Researcher: The target is lactoylglutathione lyase, or glyoxalase I. Where does our antibody Fv sit on it?

Modeller: On a set of strands, with neighbouring loops and a stretch of helix. All structures and binding effects here come from computation, not measurement.

Researcher: The target sequence is: MINQIGQIMLYVNNQDKAMQFWTETVGFQIIAEENNGQGFRWIEIAPAKEAGTSIVLHDKALIAKMQPELNLGTPSLMFFSNNLDQLYKDLSEKNVTVGQVVELPTGRAFNFADNENNYFAVMERK

The starting Fv is: VH: QVQLQESGPGLVKPSQTLSLTCSFSGFSMTAFGFWLGWIRQPSGKGLEWLAHIFLGEFINYNPSLKSRLTISKDTSKNQVSLKITSVTAADTAVYFCAHRIVFGRRREYWGQGTLVTVSS VL: DIQMTQSTSSLSASVGDRVTITCRASQSMSKLLNWYQQKPGKAVKLLIYYADRLESGVPSRFSGSGSGTDYTLTISSLQQEDFATYFCQQYLNGLWTFGQGTKLEIK

In silico complex, binder last:
């Protein structure tokens, strides 16, 4: 039986800039980084070292060349935050594109864009 | 349970080709191998990386030994092999194979090593 | 080629001591550095990856630190089972180099 989502692949145009966005701007940590010296880089990030699920940043152009049939689109992700208002303020002060905070039946949420204009949602979960 | 076992000739004469095989079980080389490689250790000395296959396709060799090394895989047998040509006494060492998985849970596995002695 | 130097080949310590093992790279490493433990009769074990991340199942008394050319492995309170040889290893460009090793012995 599947019992956990382990890793989510995020295909990006610039791995260094995406890594900077997710770590310095959003506050994720680098869990691991690997390379083969031939253009392949594995960059694993997560909100915390002990998080059960991580995101792996892949170079979109290289993966498209290696596996041309693979869907490289950005997945729709909903993140959770235990302090939505502080996160909204922090991202706004760092000039991240953010939407309005909206009320949903399941709680408050807002959208934000990464450095490549892909959109993600975050919902408050105390 | 992932297990790796090295096998080799034990004794090889100078100028011959040394052939080593790493067999592994509990894991498919084609599905989850991040890297598979060979490291050696001369008696009383440190570890020296020799070669690896990365993601089943990309090969790197230690530049100081590259002209003498060939790494290959046989996915049907779940094996990785290393050949070292024109051996000398300097190639006497314990030879380890190693394997890393990063998909899902990060783990790295090493075999127990196999001693190869180069002697006339 | 990137060279890794462990200037101390042997270090004596007692159970309970705080021990620091150092590793210097010939160029800046961007934290692409691992630490390994080797005991006689046992498989080599990865302890620390990416300079300061603990591998699964490794006791929390082990920690890694460093950046640039200088890296350290610290054991905060030495246990009997920690007496072993420790190697650093770089992987900056997909070509690996190990340090010479530091043997940690009972005082």
């Amino acid at each position: 039986m599947i019992n956990q989502i382990g890793q989510i692949m995020l295909y990006v145009n610039n791995q260094d800039k995406a890594m900077q966005f997710w770590t310095e701007t959003v506050g994720f940590q680098i869990i691991a980084e690997e390379n083969n010296g031939q253009g392949f880089r594995w960059i694993e990030i997560a909100p915390a070292k002990e998080a059960g699920t991580s995101i792996v940043l892949h170079d979109k152009a290289l993966i498209a060349k290696m596996q041309p049939e693979l869907n490289l689109g950005t997945p729709s992700l909903m993140f959770f935050s235990n302090n939505l208002d502080q996160l909204y303020k922090d991202l706004s002060e760092k000039n991240v594109t953010v939407g309005q905070v909206v009320e949903l039946p399941t709680g408050r949420a807002f959208n934000f864009a990464d450095n490549e204009n892909n959109y993600f949602a975050v919902m408050e979960r105390k | 349970q992932v297990q790796l076992q090295e096998s080799g000739p034990g004794l090889v004469k100078p100028s011959q080709t040394l052939s080593l095989t790493c067999s592994f079980s509990g894991f498919s080389m084609t599905a989850f191998g991040f890297w598979l490689g060979w490291i050696r250790q001369p008696s009383g000395k440190g570890l020296e990386w020799l070669a690896h296959i990365f993601l089943g396709e990309f090969i790197n060799y230690n530049p100081s030994l590259k002209s003498r090394l060939t790494i290959s895989k046989d996915t049907s047998k779940n094996q990785v092999s290393l050949k070292i040509t024109s051996v000398t006494a300097a190639d006497t060492a314990v030879y380890f194979c190693a394997h890393r998985i990063v998909f899902g849970r990060r783990r790295e596995y090493w075999g127990q090593g196999t001693l190869v002695t180069v002697s006339s | 080629d990137i060279q890794m130097t462990q200037s101390t080949s042997s270090l004596s310590a007692s159970v309970g001591d705080r021990v620091t093992i150092t590793c210097r790279a010939s160029q800046s490493m961007s934290k692409l550095l691992n630490w390994y433990q080797q005991k006689p009769g046992k498989a080599v074990k990865l302890l620390i990856y990416y300079a300061d991340r603990l591998e699964s199942g490794v006791p929390s008394r082990f920690s890694g630190s460093g950046s640039g050319t200088d890296y350290t492995l610290t054991i905060s309170s030495l246990q009997q089972e920690d007496f072993a040889t420790y190697f650093c290893q770089q992987y900056l460009n997909g070509l690996w180099t190990f340090g010479q090793g530091t043997k940690l012995e009972i005082k």

HC and LC mark the binder's heavy and light chains, each numbered sequentially. The best design so far is the reference. Does LC L32F together with LC R53N gain affinity?

Modeller: Yes, predicted affinity improves, and both changes are kept. In CDR-L1, LC F32 extends leucine's packing on target E33 to E34. In CDR-L2, arginine bonds to the target I30 backbone but lies beside the like-charged K49, whereas asparagine hydrogen-bonds to K49 and the I31 backbone. The LC D52 backbone also gains a bond to target K49, while LC G94 loses one to target N35. Relieving repulsion plausibly helps, though this design cannot apportion credit.

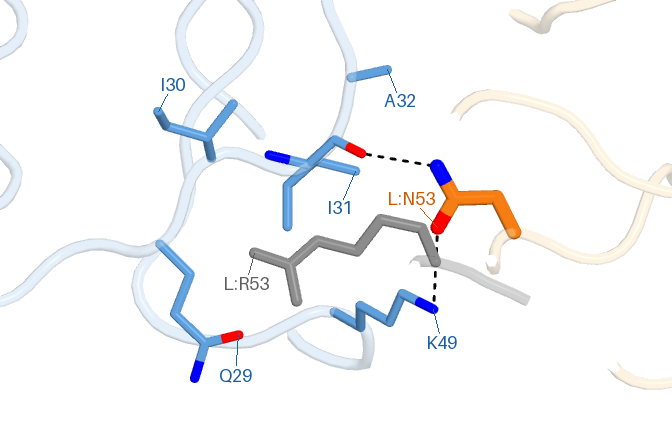
LC R53N, with the old side chain gray, the new one orange, and target Q29, I30, I31, A32 and K49 blue. Each close-up shows one of several predicted models, with close polar atoms joined by dashes; the text follows the consensus of the predictions, so the two can differ.

Researcher: Does the HC R106Y variant hold the target as well as before?

Modeller: No, it is predicted to hold less well. This CDR-H3 arginine forms a salt bridge with target E34, which tyrosine only grazes. The missing positive charge is the likely cost.

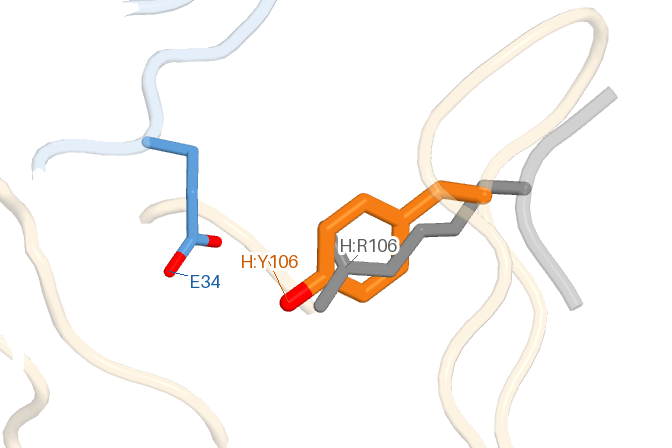
HC R106Y with target E34.

Researcher: Does HC R100N bind more tightly or more loosely than the reference?

Modeller: More loosely, in the model. HC R100, also in CDR-H3, makes its own salt bridge to target E34. The shorter, neutral asparagine finds no lasting contact, suggesting that neither arginine fully covers for the other.

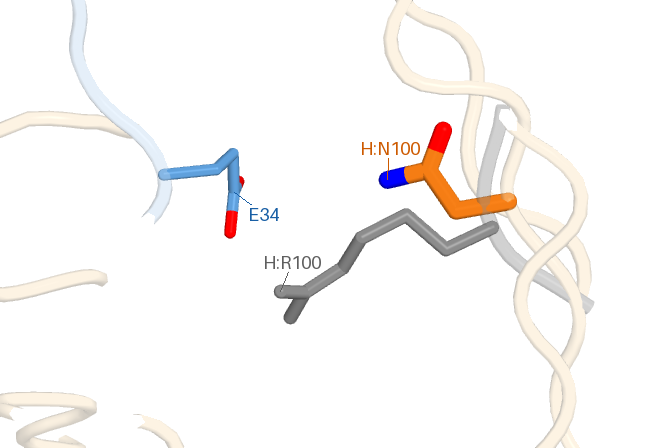
HC R100N with target E34.

Researcher: Is LC W96Y a stronger binder or a weaker one?

Modeller: A stronger one by prediction, so it becomes the reference. The CDR-L3 tryptophan has no stable target contact, while tyrosine just reaches target E34. LC N93 gains a backbone-to-backbone bond with target N35, although HC F32 leaves target I63. The smaller ring may let the loop settle better.

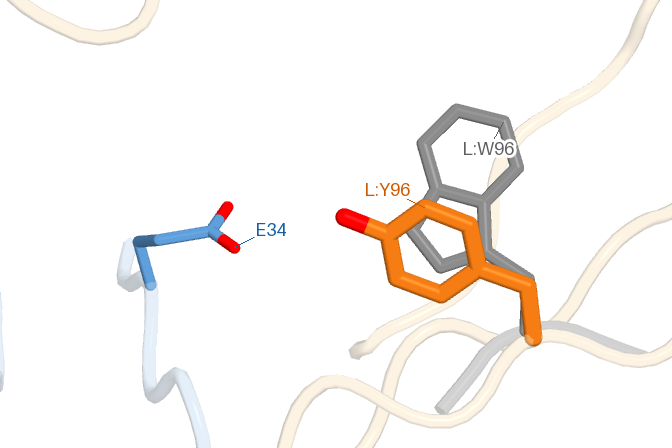
LC W96Y with target E34.

Researcher: True or false: returning to arginine with LC N53R costs some binding.

Modeller: True, predicted binding falls. Arginine keeps the bond to the target I31 backbone, but target K49 loses its hydrogen bonds to both this position and the LC D52 backbone. This isolates a benefit of asparagine, probably as a neutral partner for the lysine.

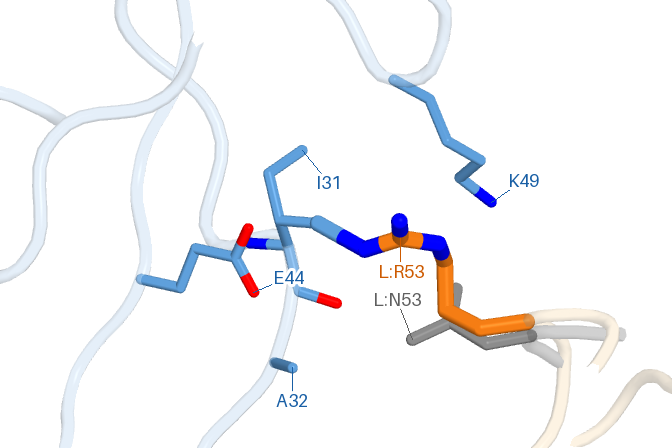
LC N53R with target I31, A32, E44 and K49.

Researcher: Say we put in LC F32H. Gain, loss, or no real change?

Modeller: No real change is predicted, so the reference stands. Phenylalanine here lies against target E33, E34 and N35, and histidine against E33 alone. The LC N93 bond to target N35 goes, but new HC packing on target F40, W42 and H58 may compensate.

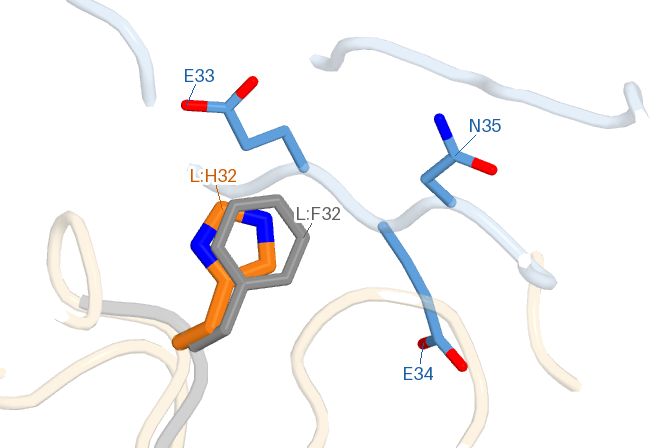
LC F32H with target E33, E34 and N35.

Researcher: Is LC N53E a change that raises affinity?

Modeller: No, computed affinity drops sharply. Glutamate forms a salt bridge with target K49, yet asparagine's bond to the target I31 backbone disappears, as does the LC D52 backbone bond to the lysine. That hydrogen-bond arrangement seems worth more than an added charge pair.

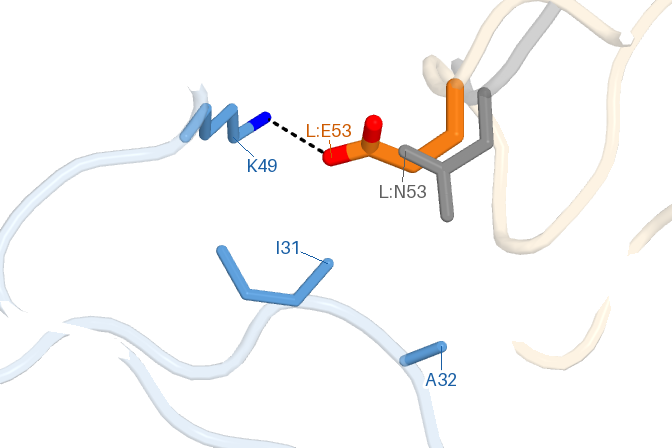
LC N53E with target I31, A32 and K49.

Researcher: With HC F32W and LC Y50N, does the binder still hold on as well?

Modeller: No, its predicted hold is far weaker. In CDR-H1, tryptophan keeps the contact with target Q67 and adds I63. In CDR-L2, tyrosine covers target I30 through E33 and hydrogen-bonds to E33, while asparagine manages only A32 packing and an I31 backbone bond. Hydrogen bonds from LC D52 to target K49 and LC Y91 to target E33 also vanish. Losing the broad tyrosine ring looks the likelier cause, but neither change appears alone.

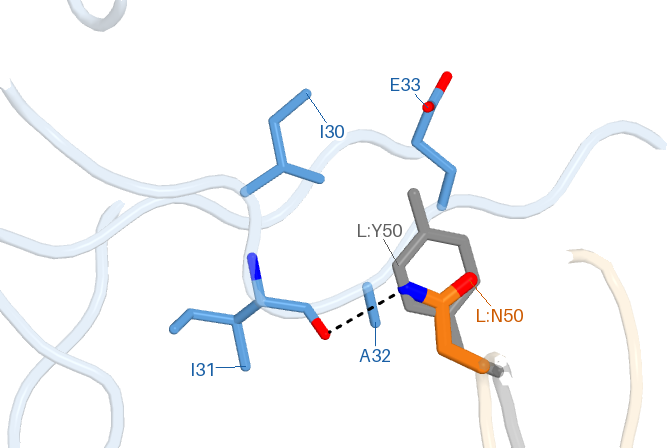
LC Y50N with target I30, I31, A32 and E33.

Researcher: Is binding tighter or looser with HC F54V?

Modeller: Looser, the predictions say. This CDR-H2 phenylalanine rests on target loop residues N36 and F40, and valine retains only F40. Contacts shift elsewhere too, but valine may simply be too short to span the loop.

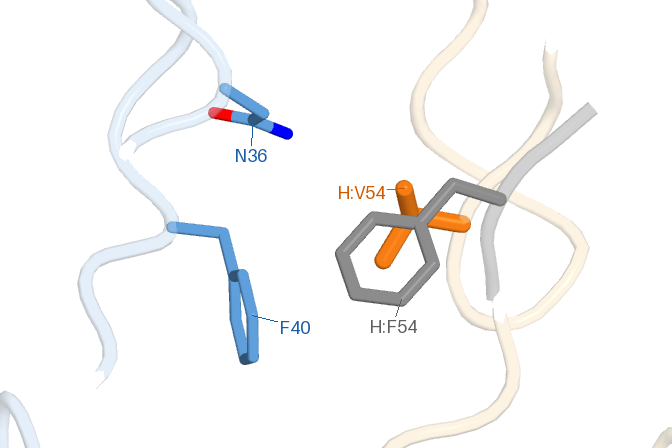
HC F54V with target N36 and F40.

Researcher: Which better describes LC F32Q, stronger or weaker?

Modeller: Neither; modelled binding is about equivalent, and phenylalanine stays. Like histidine, glutamine keeps only the packing on target E33, and LC N93 loses its bond to target N35. Meanwhile LC Y96 gains a hydrogen bond to target E34. An aromatic ring appears optional here.

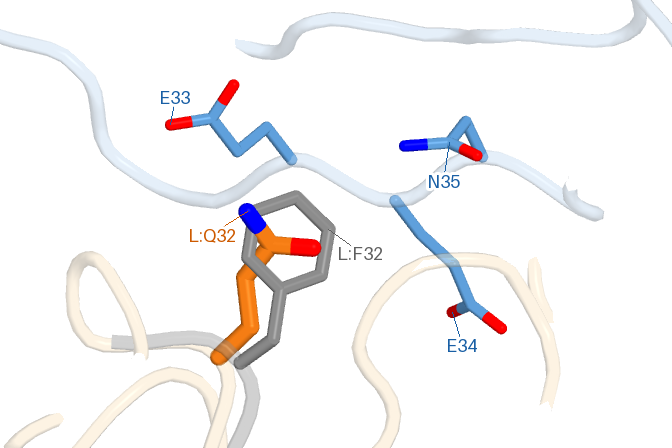
LC F32Q with target E33, E34 and N35.

Researcher: True or false: LC F32T with LC N53S costs binding.

Modeller: True, a loss is expected. Threonine gives up phenylalanine's packing and merely brushes target E33. Serine preserves asparagine's hydrogen-bond partners, yet the LC D52 backbone bond to target K49 and the LC Y91 bond to target E33 are lost. The smaller side chains may shift how the LC sits, and either could be responsible.

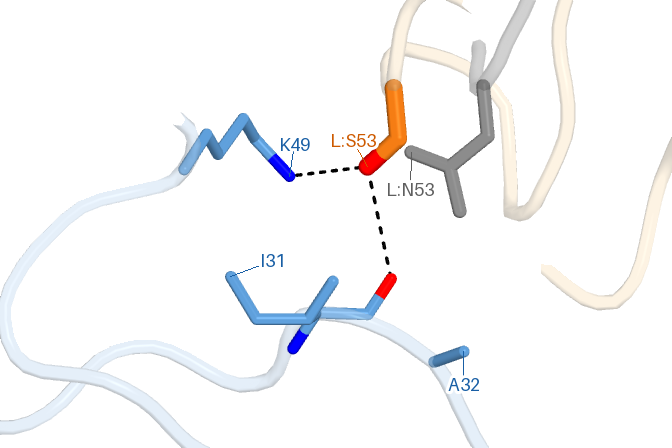
LC N53S with target I31, A32 and K49.

Researcher: Suppose we introduce HC F103G. Gain, loss, or no real change?

Modeller: A predicted gain, making this the reference. The CDR-H3 phenylalanine presses against target F40 and W42, whereas glycine only skims E34 and W42. HC G104 also loses its bond to target Q7, while HC F32 gains packing on target H58 and I63. The local contacts do not explain the improvement; removing bulk may let neighbouring loops fit better.

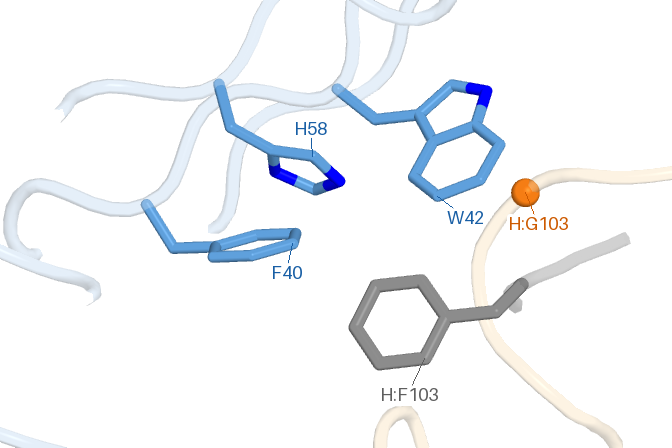
HC F103G with target F40, W42 and H58.

Researcher: Does LC D52S increase affinity?

Modeller: No, predicted affinity is about unchanged, so aspartate stays. Serine at this CDR-L2 position gives up the salt bridge to target K49 but keeps the backbone bond, suggesting the charge is dispensable.

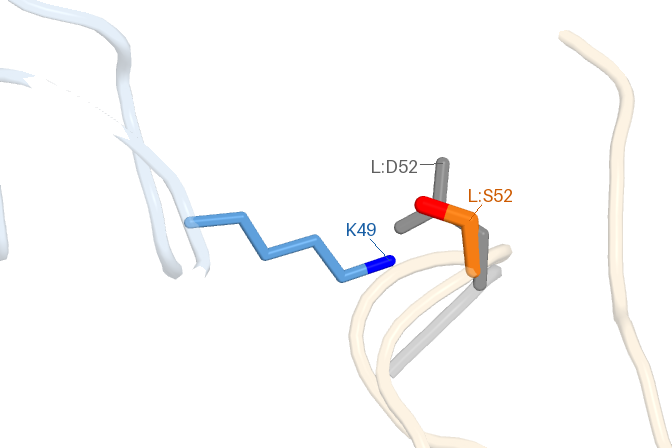
LC D52S with target K49.

Researcher: Does a design with LC D52Q and LC G94A hold on as well as the reference?

Modeller: No, it is predicted to hold far less well. In the reference, LC D52 engages target K49, and LC G94 in CDR-L3 pairs backbones with target N35. The variant cannot be placed reliably, so its contacts offer no explanation. The loop may need glycine's backbone freedom, but an effect of glutamine cannot be excluded.

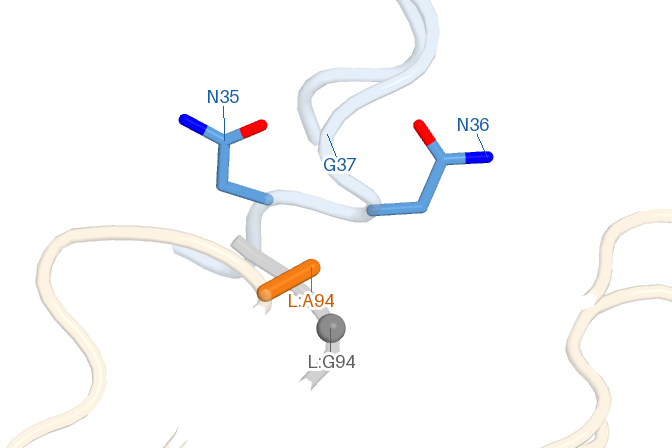
LC G94A with target N35, N36 and G37.

Researcher: Which design is best overall?

Modeller: The one carrying LC L32F, LC R53N, LC W96Y and HC F103G. It has a confidently modelled interface and is predicted to bind far better than the start.

Its sequence is: VH: QVQLQESGPGLVKPSQTLSLTCSFSGFSMTAFGFWLGWIRQPSGKGLEWLAHIFLGEFINYNPSLKSRLTISKDTSKNQVSLKITSVTAADTAVYFCAHRIVGGRRREYWGQGTLVTVSS VL: DIQMTQSTSSLSASVGDRVTITCRASQSMSKFLNWYQQKPGKAVKLLIYYADNLESGVPSRFSGSGSGTDYTLTISSLQQEDFATYFCQQYLNGLYTFGQGTKLEIK

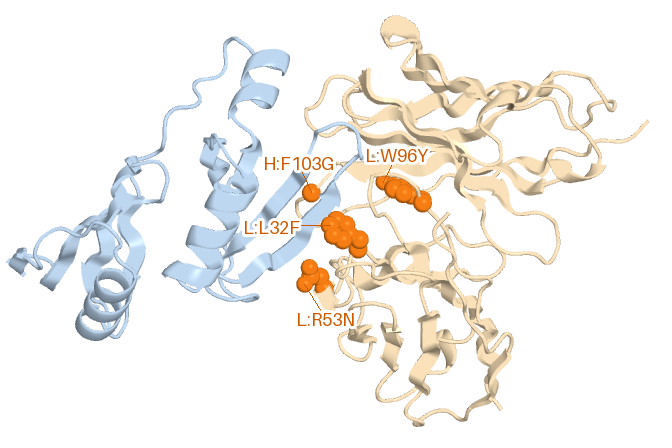
The whole final complex, with the target pale blue, the binder pale orange, and side chains that differ from the start as orange spheres.

Researcher: What does this target want from a binder?

Modeller: The predictions favor arginines at HC 100 and HC 106 for target E34, and an aromatic ring at HC 54 across target N36 and F40. Along target I30 to E33 they favor neutral, hydrogen-bonding LC N53 and probably the broad LC Y50, with the LC 52 backbone holding target K49. Less bulk is preferred at LC 96 and HC 103, as tyrosine and glycine respectively. LC 32 tolerates histidine or glutamine, and LC 52 tolerates serine. The predictions argue against either charge at LC 53, against removing the salt bridges to target E34 and, less certainly, against replacing LC G94 beside target N35.